# Fitting an antibody Fv to a PqqD family protein

The surface covered on this PqqD family protein brings together a strand and loop near the N terminus, a short polar loop, and the end of the last helix with the strand that follows it.

Target sequence: MNFNSKLIKNPMYKIRSFNDQKYLFSSTKAYKINQTAAFVWDELSKSPTYDKLYTALIEEYKNTDQKILRDDLEALINTYIKIGAVMALGD

Starting Fv: VH: QVQLVQSGAEVKKPGASVKVSCKASGYTFTNYFMGWFRQAPGQGLEWIGDIDPEDGDTNYNEIFKGKATMTADTSTNTAYMELSSLRSEDTAVYYCSRRYYGPVFAYWGQGTLVTVSS VL: DIQMTQRPDSLSASVGDRVTMSCKSSQSLRVSGYNVNLLTWYQQKPGQPPKLLIYWASRRASGVPDRFSGSGSGTDFTFTISSLQPEDIATYYCQNTYTDIITFGQGTKVEIK

In silico complex, binder last:
Amino acid sequence: MNFNSKLIKNPMYKIRSFNDQKYLFSSTKAYKINQTAAFVWDELSKSPTYDKLYTALIEEYKNTDQKILRDDLEALINTYIKIGAVMALGD
Amino acid sequence: QVQLVQSGAEVKKPGASVKVSCKASGYTFTNYFMGWFRQAPGQGLEWIGDIDPEDGDTNYNEIFKGKATMTADTSTNTAYMELSSLRSEDTAVYYCSRRYYGPVFAYWGQGTLVTVSS
Amino acid sequence: DIQMTQRPDSLSASVGDRVTMSCKSSQSLRVSGYNVNLLTWYQQKPGQPPKLLIYWASRRASGVPDRFSGSGSGTDFTFTISSLQPEDIATYYCQNTYTDIITFGQGTKVEIK
């Protein structure tokens, strides 16, 4: 992953809460997401680079092992890219 | 290098079904959605749907719901698209294409001609 | 669904001519806050599958010659071949890449006079 590329949200995806569960909605599907995924989605509103997003994540989850956070963030961003919810600008 | 190799041409009678295969190689099959498209003779491209090979989740164009069924077999890296209750207007070339993000389709199978005639 | 309308349906031009065609979407394809438009152009030669040429309205895919370019914003997009070559005989399609529901323009067929 290019750590200097800006990550932008697809505006057709939105978060909604239903029965205390958060979902990421596309025009055709709802994806169940956890608290960490929702936090990352909100931070993506700032169009951060990967490094800035990781910095925000470790500041939010100070009691979690940084390797775990890094692995989880990479997997999450790859999933968001796979489903078309996030795009990397700058190649 | 990414390759998508489709099954050969089919000739069918009205009312039959057909199952087109698309064998993927050169990449991790479960990392990308597979899209399916058709193109009737002399006509434009029409999206049928896509499938996530990782979990079998599908997204169909509304006009193909109940007509097309997409599946994926991760043991053989092969996606399938089945059309039921074939009619003459289903005569077309059918394509698979690996969905890239946003959703962009950079890699296409060679196409499979399905001819429906009495 | 986002409707995509291409003009003209067909055109005929000489080798070396500058060729342009348009694609109009029923909704804006611009990503708010960014200079990015989620529209894709494909080339399809007779008997072949489509080939990706342009993504994000203006970005050339790898290996695509410089004579192919795209421009536009919002709902109005243009595809240009700066100097038409014999091998550019094809139908050109625009595609909405803004939503999960995939829609194409009806195509513009390019022929050599």

Numbering is sequential along each chain, and binder residues are marked VH or VL. All structures and binding effects here come from computation rather than experiment. Each variant is compared with its parent, the best design so far.

## 1. VH D52Y

What happens when VH D52Y puts an aromatic ring in place of a CDR-H2 acid?

Predicted affinity is lower, so the parent stays. Neither design has a reliably modelled pose, so contacts cannot explain the loss.

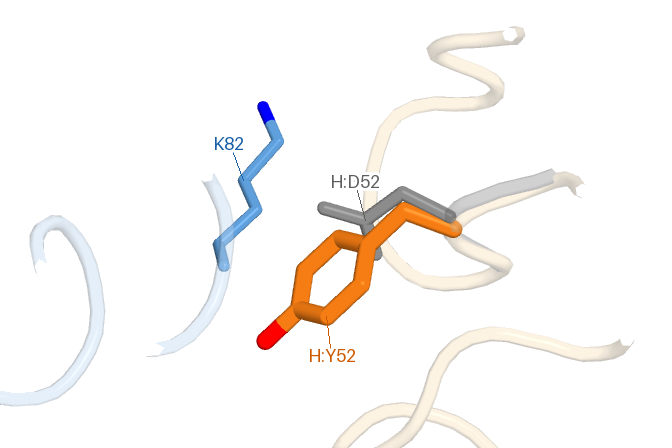
VH D52Y near target K82, with the old binder laid onto the new pose, the old side chain gray, the new one orange and the target blue. Each close-up shows one of several predicted models, with close polar atoms joined by dashes; some don't hold up in repeat predictions, and the text doesn't count them.

## 2. VH D52A

How does the same position respond to a small side chain, with VH D52A?

This too lowers predicted affinity. The pose remains uncertain, but losses with both large and small residues suggest that the aspartate itself matters.

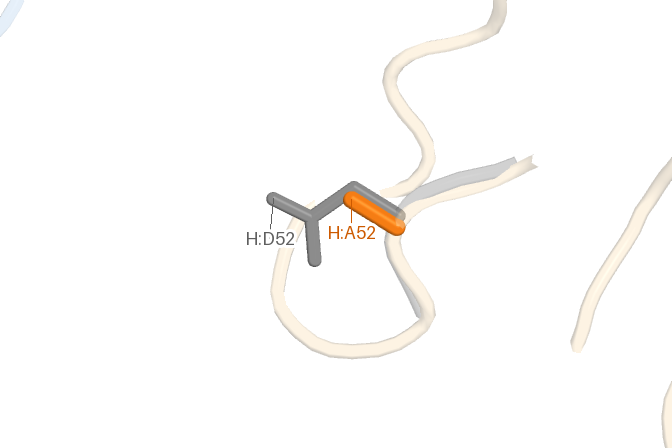
VH D52A, with the old binder overlaid on the new pose and no target residue close enough to draw.

## 3. VH D57E

What comes of lengthening another CDR-H2 acid with VH D57E?

The variant has lower predicted affinity. Glutamate keeps the charge and adds a methylene, so reach may matter, though neither pose is clear enough to tell.

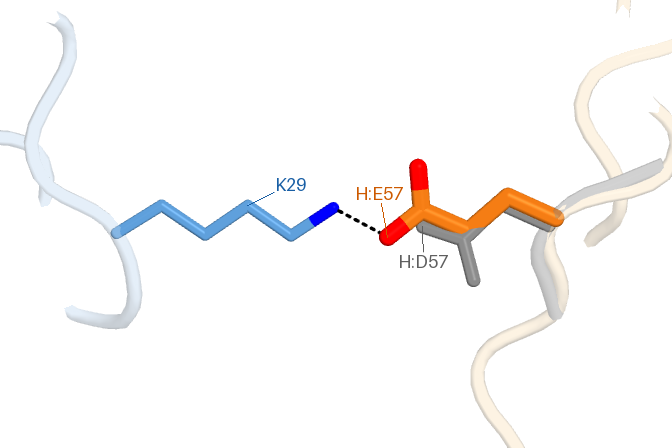
VH D57E near target K29, with the old binder overlaid on the new pose.

## 4. VH T30D

Does adding a negative charge to CDR-H1 with VH T30D make a difference?

Predicted affinity is about the same, and the parent is retained. With either residue, the Fv's placement is unresolved.

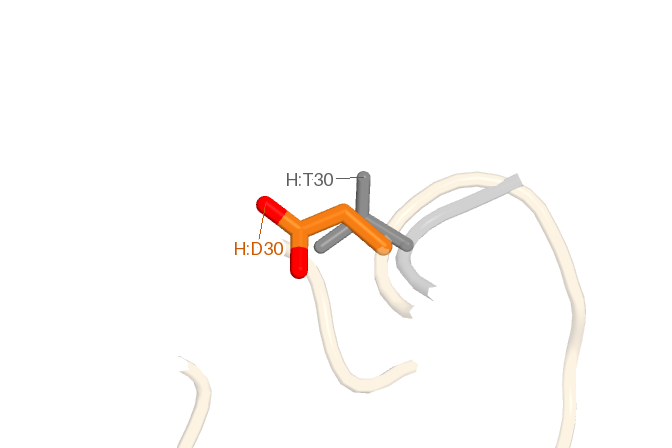
VH T30D, with no target residue close enough to draw.

## 5. VL L38R

How does VL L38R, a positive charge in place of a CDR-L1 leucine, fare?

It comes out lower in predicted affinity. Arginine may be too long or too polar here, but there are no dependable contacts to check.

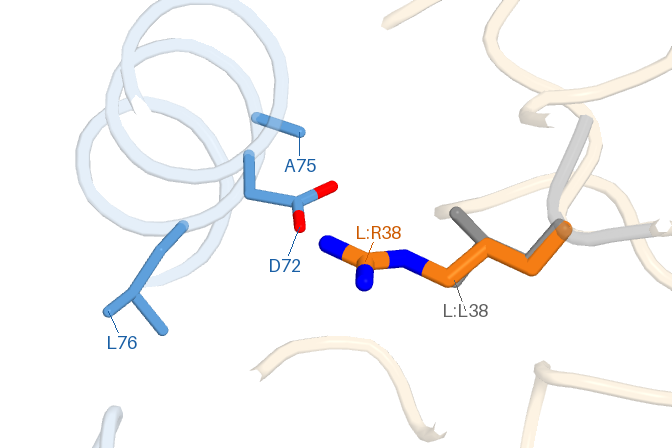
VL L38R near target D72, A75 and L76, with the old binder overlaid on the new pose.

## 6. VL D100V

What if VL D100V makes an acidic CDR-L3 position hydrophobic?

Predicted affinity drops. Valine's side chain cannot form hydrogen bonds, a possible cause, although both poses are uncertain.

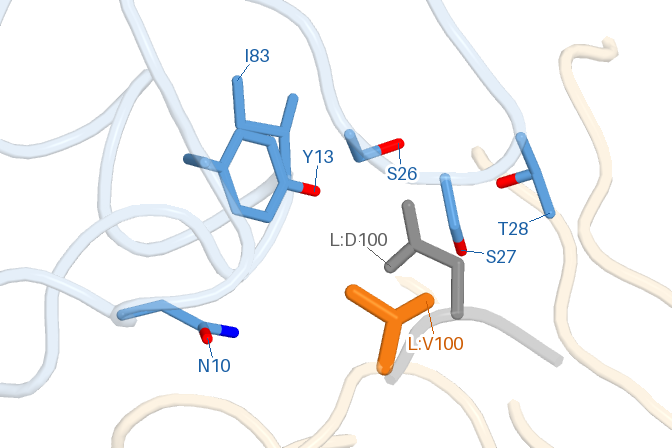
VL D100V among target N10, Y13, S26, S27, T28 and I83.

## 7. VL L38D

What does a negative charge do in CDR-L1, with VL L38D?

The result is lower predicted affinity, again without a trustworthy pose. Since both charges lose to leucine, the position probably prefers a nonpolar side chain.

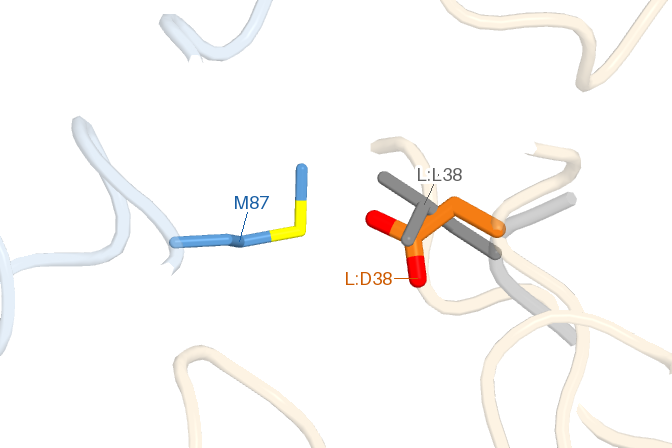
VL L38D beside target M87.

## 8. VH N59T

What follows when VH N59T trades a CDR-H2 amide for a branched alcohol?

Predicted affinity is higher, and this variant becomes the parent. The Fv now takes a well-defined pose, in which VH T59 hydrogen-bonds to K29 in the target's polar loop. The hydroxyl may be well placed to meet that lysine, though the asparagine's contacts are unknown.

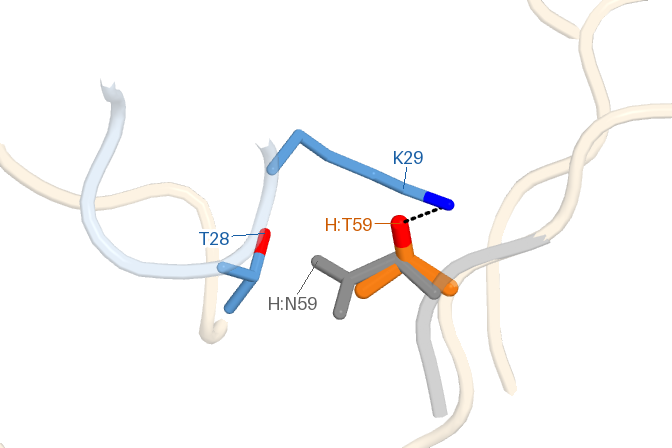
VH N59T beside target T28 and K29.

## 9. VH D52S

How does this parent take VH D52S, which leaves a small, neutral, polar residue in CDR-H2?

Its predicted affinity falls, so aspartate stays. In the parent, VH D52 forms a salt bridge with target K82; with serine, the whole pose becomes uncertain. Tyrosine, alanine and serine all remove the charge, which plausibly accounts for each loss.

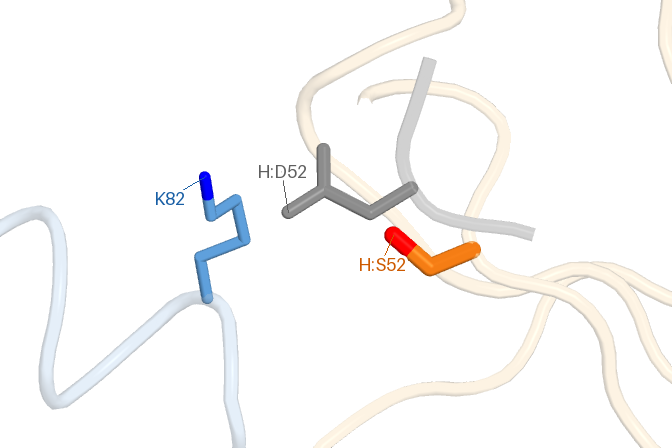
VH D52S beside target K82.

## 10. VH Y100K

What is the effect of VH Y100K, which swaps a CDR-H3 ring for a flexible cation?

Predicted affinity is much higher, and the replacement is carried forward. Neither residue touches the target consistently, so direct contacts do not explain the gain.

Elsewhere, VH R99 gains a hydrogen bond to the backbone of target I83, the VL Y98 backbone bonds to target N10, and VL T99 settles against target M12. The VL D100 backbone loses its bond to target S27. Lysine may act indirectly, by changing how the loops sit.

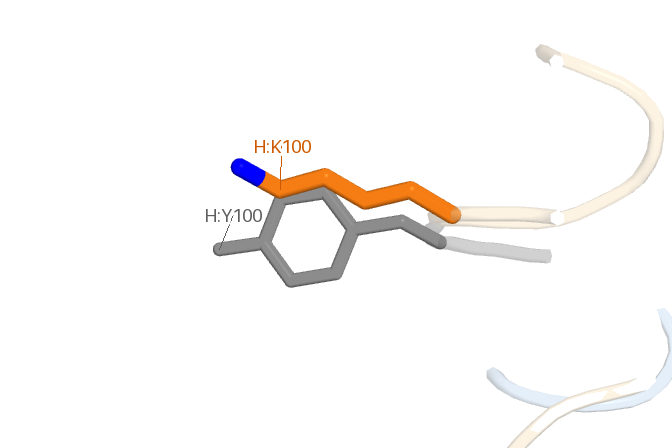
VH Y100K, with no target residue close enough to draw.

## 11. VL T99W

What happens when VL T99W enlarges a CDR-L3 side chain?

Predicted affinity is much lower, and threonine stays. VL T99 rests against target M12, whereas the tryptophan variant has no dependable pose. The indole is probably too bulky for this spot.

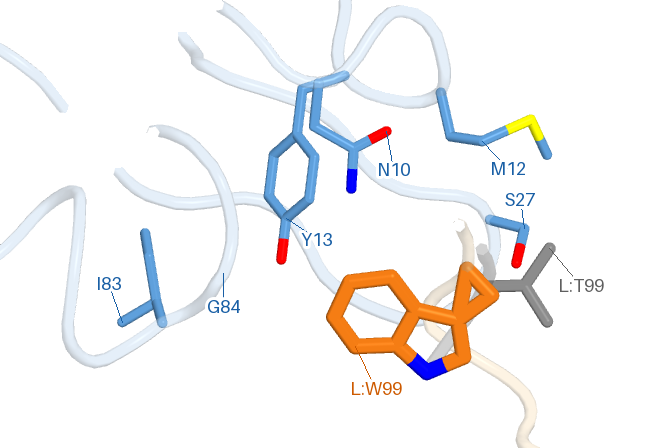
VL T99W among target N10, M12, Y13, S27, I83 and G84.

## 12. VL Y98L

Next door in CDR-L3, how does the aromatic-to-aliphatic replacement VL Y98L fare?

It gives higher predicted affinity and joins the parent. Both residues lie against target P11 and M12 and hydrogen-bond through their backbone to target N10. The unchanged contacts leave the gain unexplained, though leucine may fit this nonpolar patch more snugly.

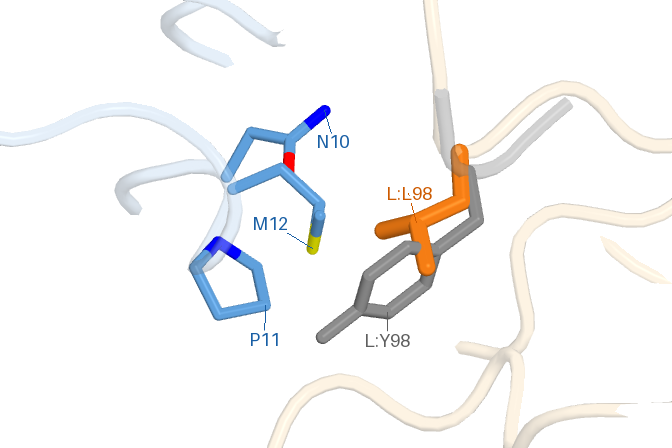
VL Y98L beside target N10, P11 and M12.

## 13. VL Y34E

What comes of turning a CDR-L1 tyrosine into an acid with VL Y34E?

Predicted affinity hardly moves, so tyrosine is retained. Glutamate keeps the contact with target I8 and the hydrogen bond to target S47, and adds a salt bridge to target K6, but no longer packs against that serine. VL W56 picks up target A88, while VL V36 loses target I8. The gains and losses appear to cancel.

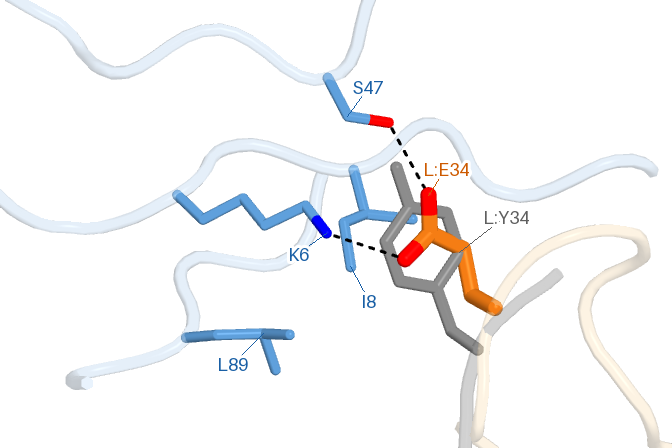
VL Y34E among target K6, I8, S47 and L89.

## 14. VH P103I

What does VH P103I do by exchanging a CDR-H3 proline for a branched hydrocarbon?

Predicted affinity rises, making this the parent. Proline has no lasting target contact, while isoleucine reaches target G84, where the lack of a side chain probably leaves room. VL I101 also gains contact with target S27, and VL D100 shifts a hydrogen bond from that serine's side chain to its backbone.

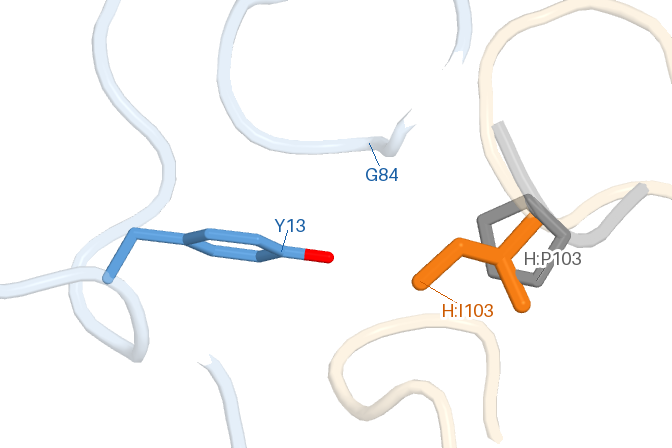
VH P103I beside target Y13 and G84.

## 15. VH R99I

How does isoleucine do elsewhere in CDR-H3, with VH R99I?

Here predicted affinity is far lower, and arginine stays. In the parent, VH R99 hydrogen-bonds to the backbone of target K82, a residue that isoleucine only grazes. Helix ends expose carbonyl groups, which likely suit a long, positive donor better than a shorter hydrocarbon.

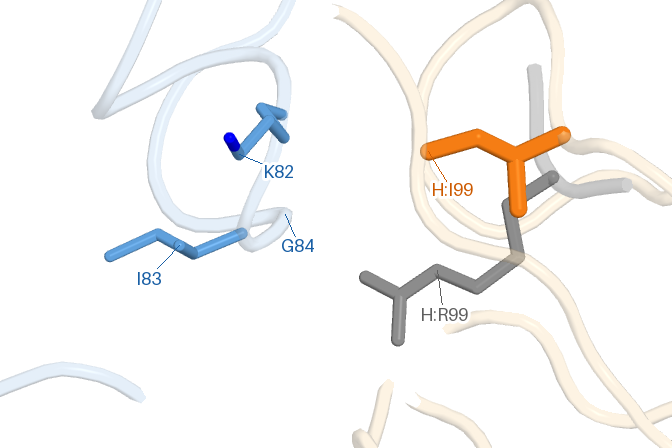
VH R99I beside target K82, I83 and G84.

## 16. VL D100N

What if VL D100N removes a CDR-L3 charge while preserving the shape?

The parent stays, as predicted affinity is lower. Aspartate hydrogen-bonds to the side chains of target S26 and T28 and the backbone of target S27 and T28. Asparagine still touches target T28, but bonds instead to target Y13 and, through its own backbone, to target S27. Packing is also lost between VH I103 and target G84, and between VL I101 and target S27. This donor-rich loop seems to favor a carboxylate, consistent with the earlier valine result.

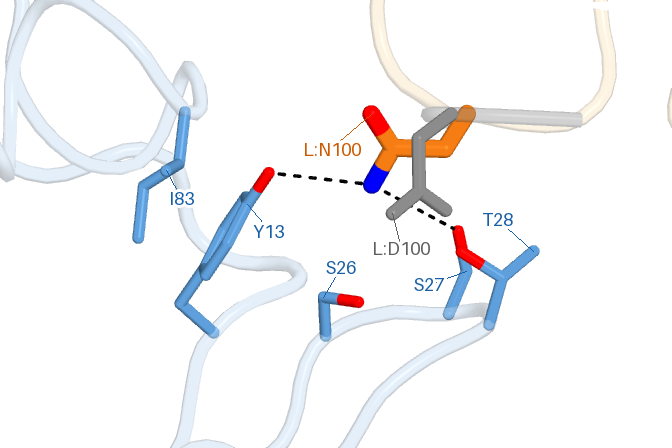
VL D100N among target Y13, S26, S27, T28 and I83.

## 17. VL R30S

Does shortening and neutralizing a CDR-L1 side chain with VL R30S matter?

Predicted affinity is essentially unchanged, and the parent is kept. Both residues merely brush target P11, suggesting that this position contributes little.

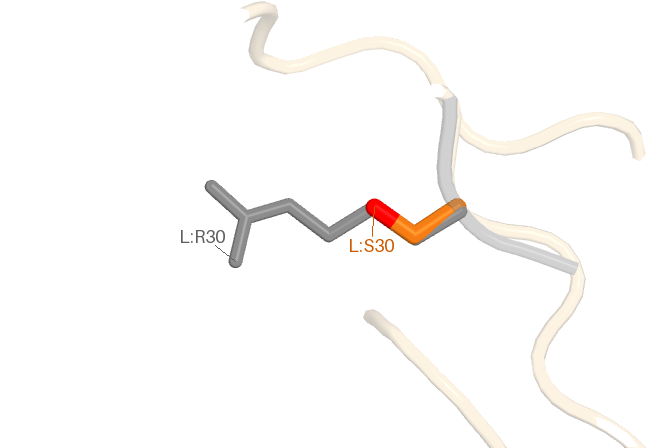
VL R30S, with no target residue close enough to draw.

## What this target wants

The best design carries VH N59T + VH Y100K + VH P103I + VL Y98L. It has a confidently modelled interface and much higher predicted affinity than the start.

Final Fv: VH: QVQLVQSGAEVKKPGASVKVSCKASGYTFTNYFMGWFRQAPGQGLEWIGDIDPEDGDTTYNEIFKGKATMTADTSTNTAYMELSSLRSEDTAVYYCSRRKYGIVFAYWGQGTLVTVSS VL: DIQMTQRPDSLSASVGDRVTMSCKSSQSLRVSGYNVNLLTWYQQKPGQPPKLLIYWASRRASGVPDRFSGSGSGTDFTFTISSLQPEDIATYYCQNTLTDIITFGQGTKVEIK

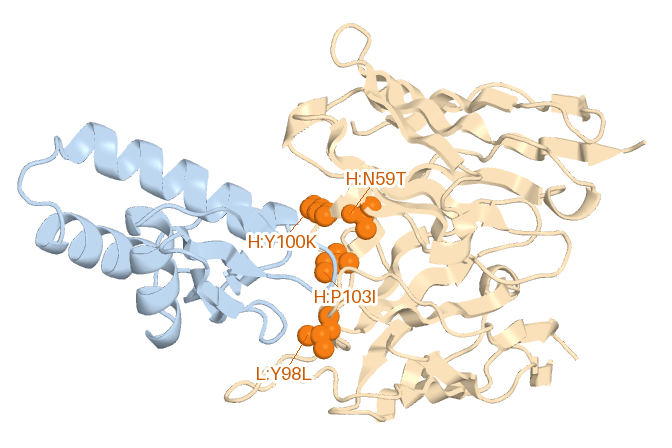
The final complex, with the target pale blue, the binder pale orange and side chains that differ from the start as orange spheres.

The predictions favor acids facing the target's lysines: VH D52 and VH E54 at target K82, and VH D57, alongside the VH T59 hydroxyl, at target K29. They also favor a long donor at VH R99 for the helix end and a carboxylate at VL D100 for the target loop from S26 to T28.

Nonpolar packing completes the modelled interface, with VL L98 on target P11 and M12, VH I103 on target G84, and VL L38 and VL W56 on target M87. VH K100 is strongly favored despite having no steady contact, while VL Y34 and VL R30 tolerate the replacements tried.

The predictions argue against neutralizing VH D52 or VL D100, lengthening VH D57 or charging VL L38, and most strongly against a bulky ring at VL T99 or the loss of arginine at VH R99.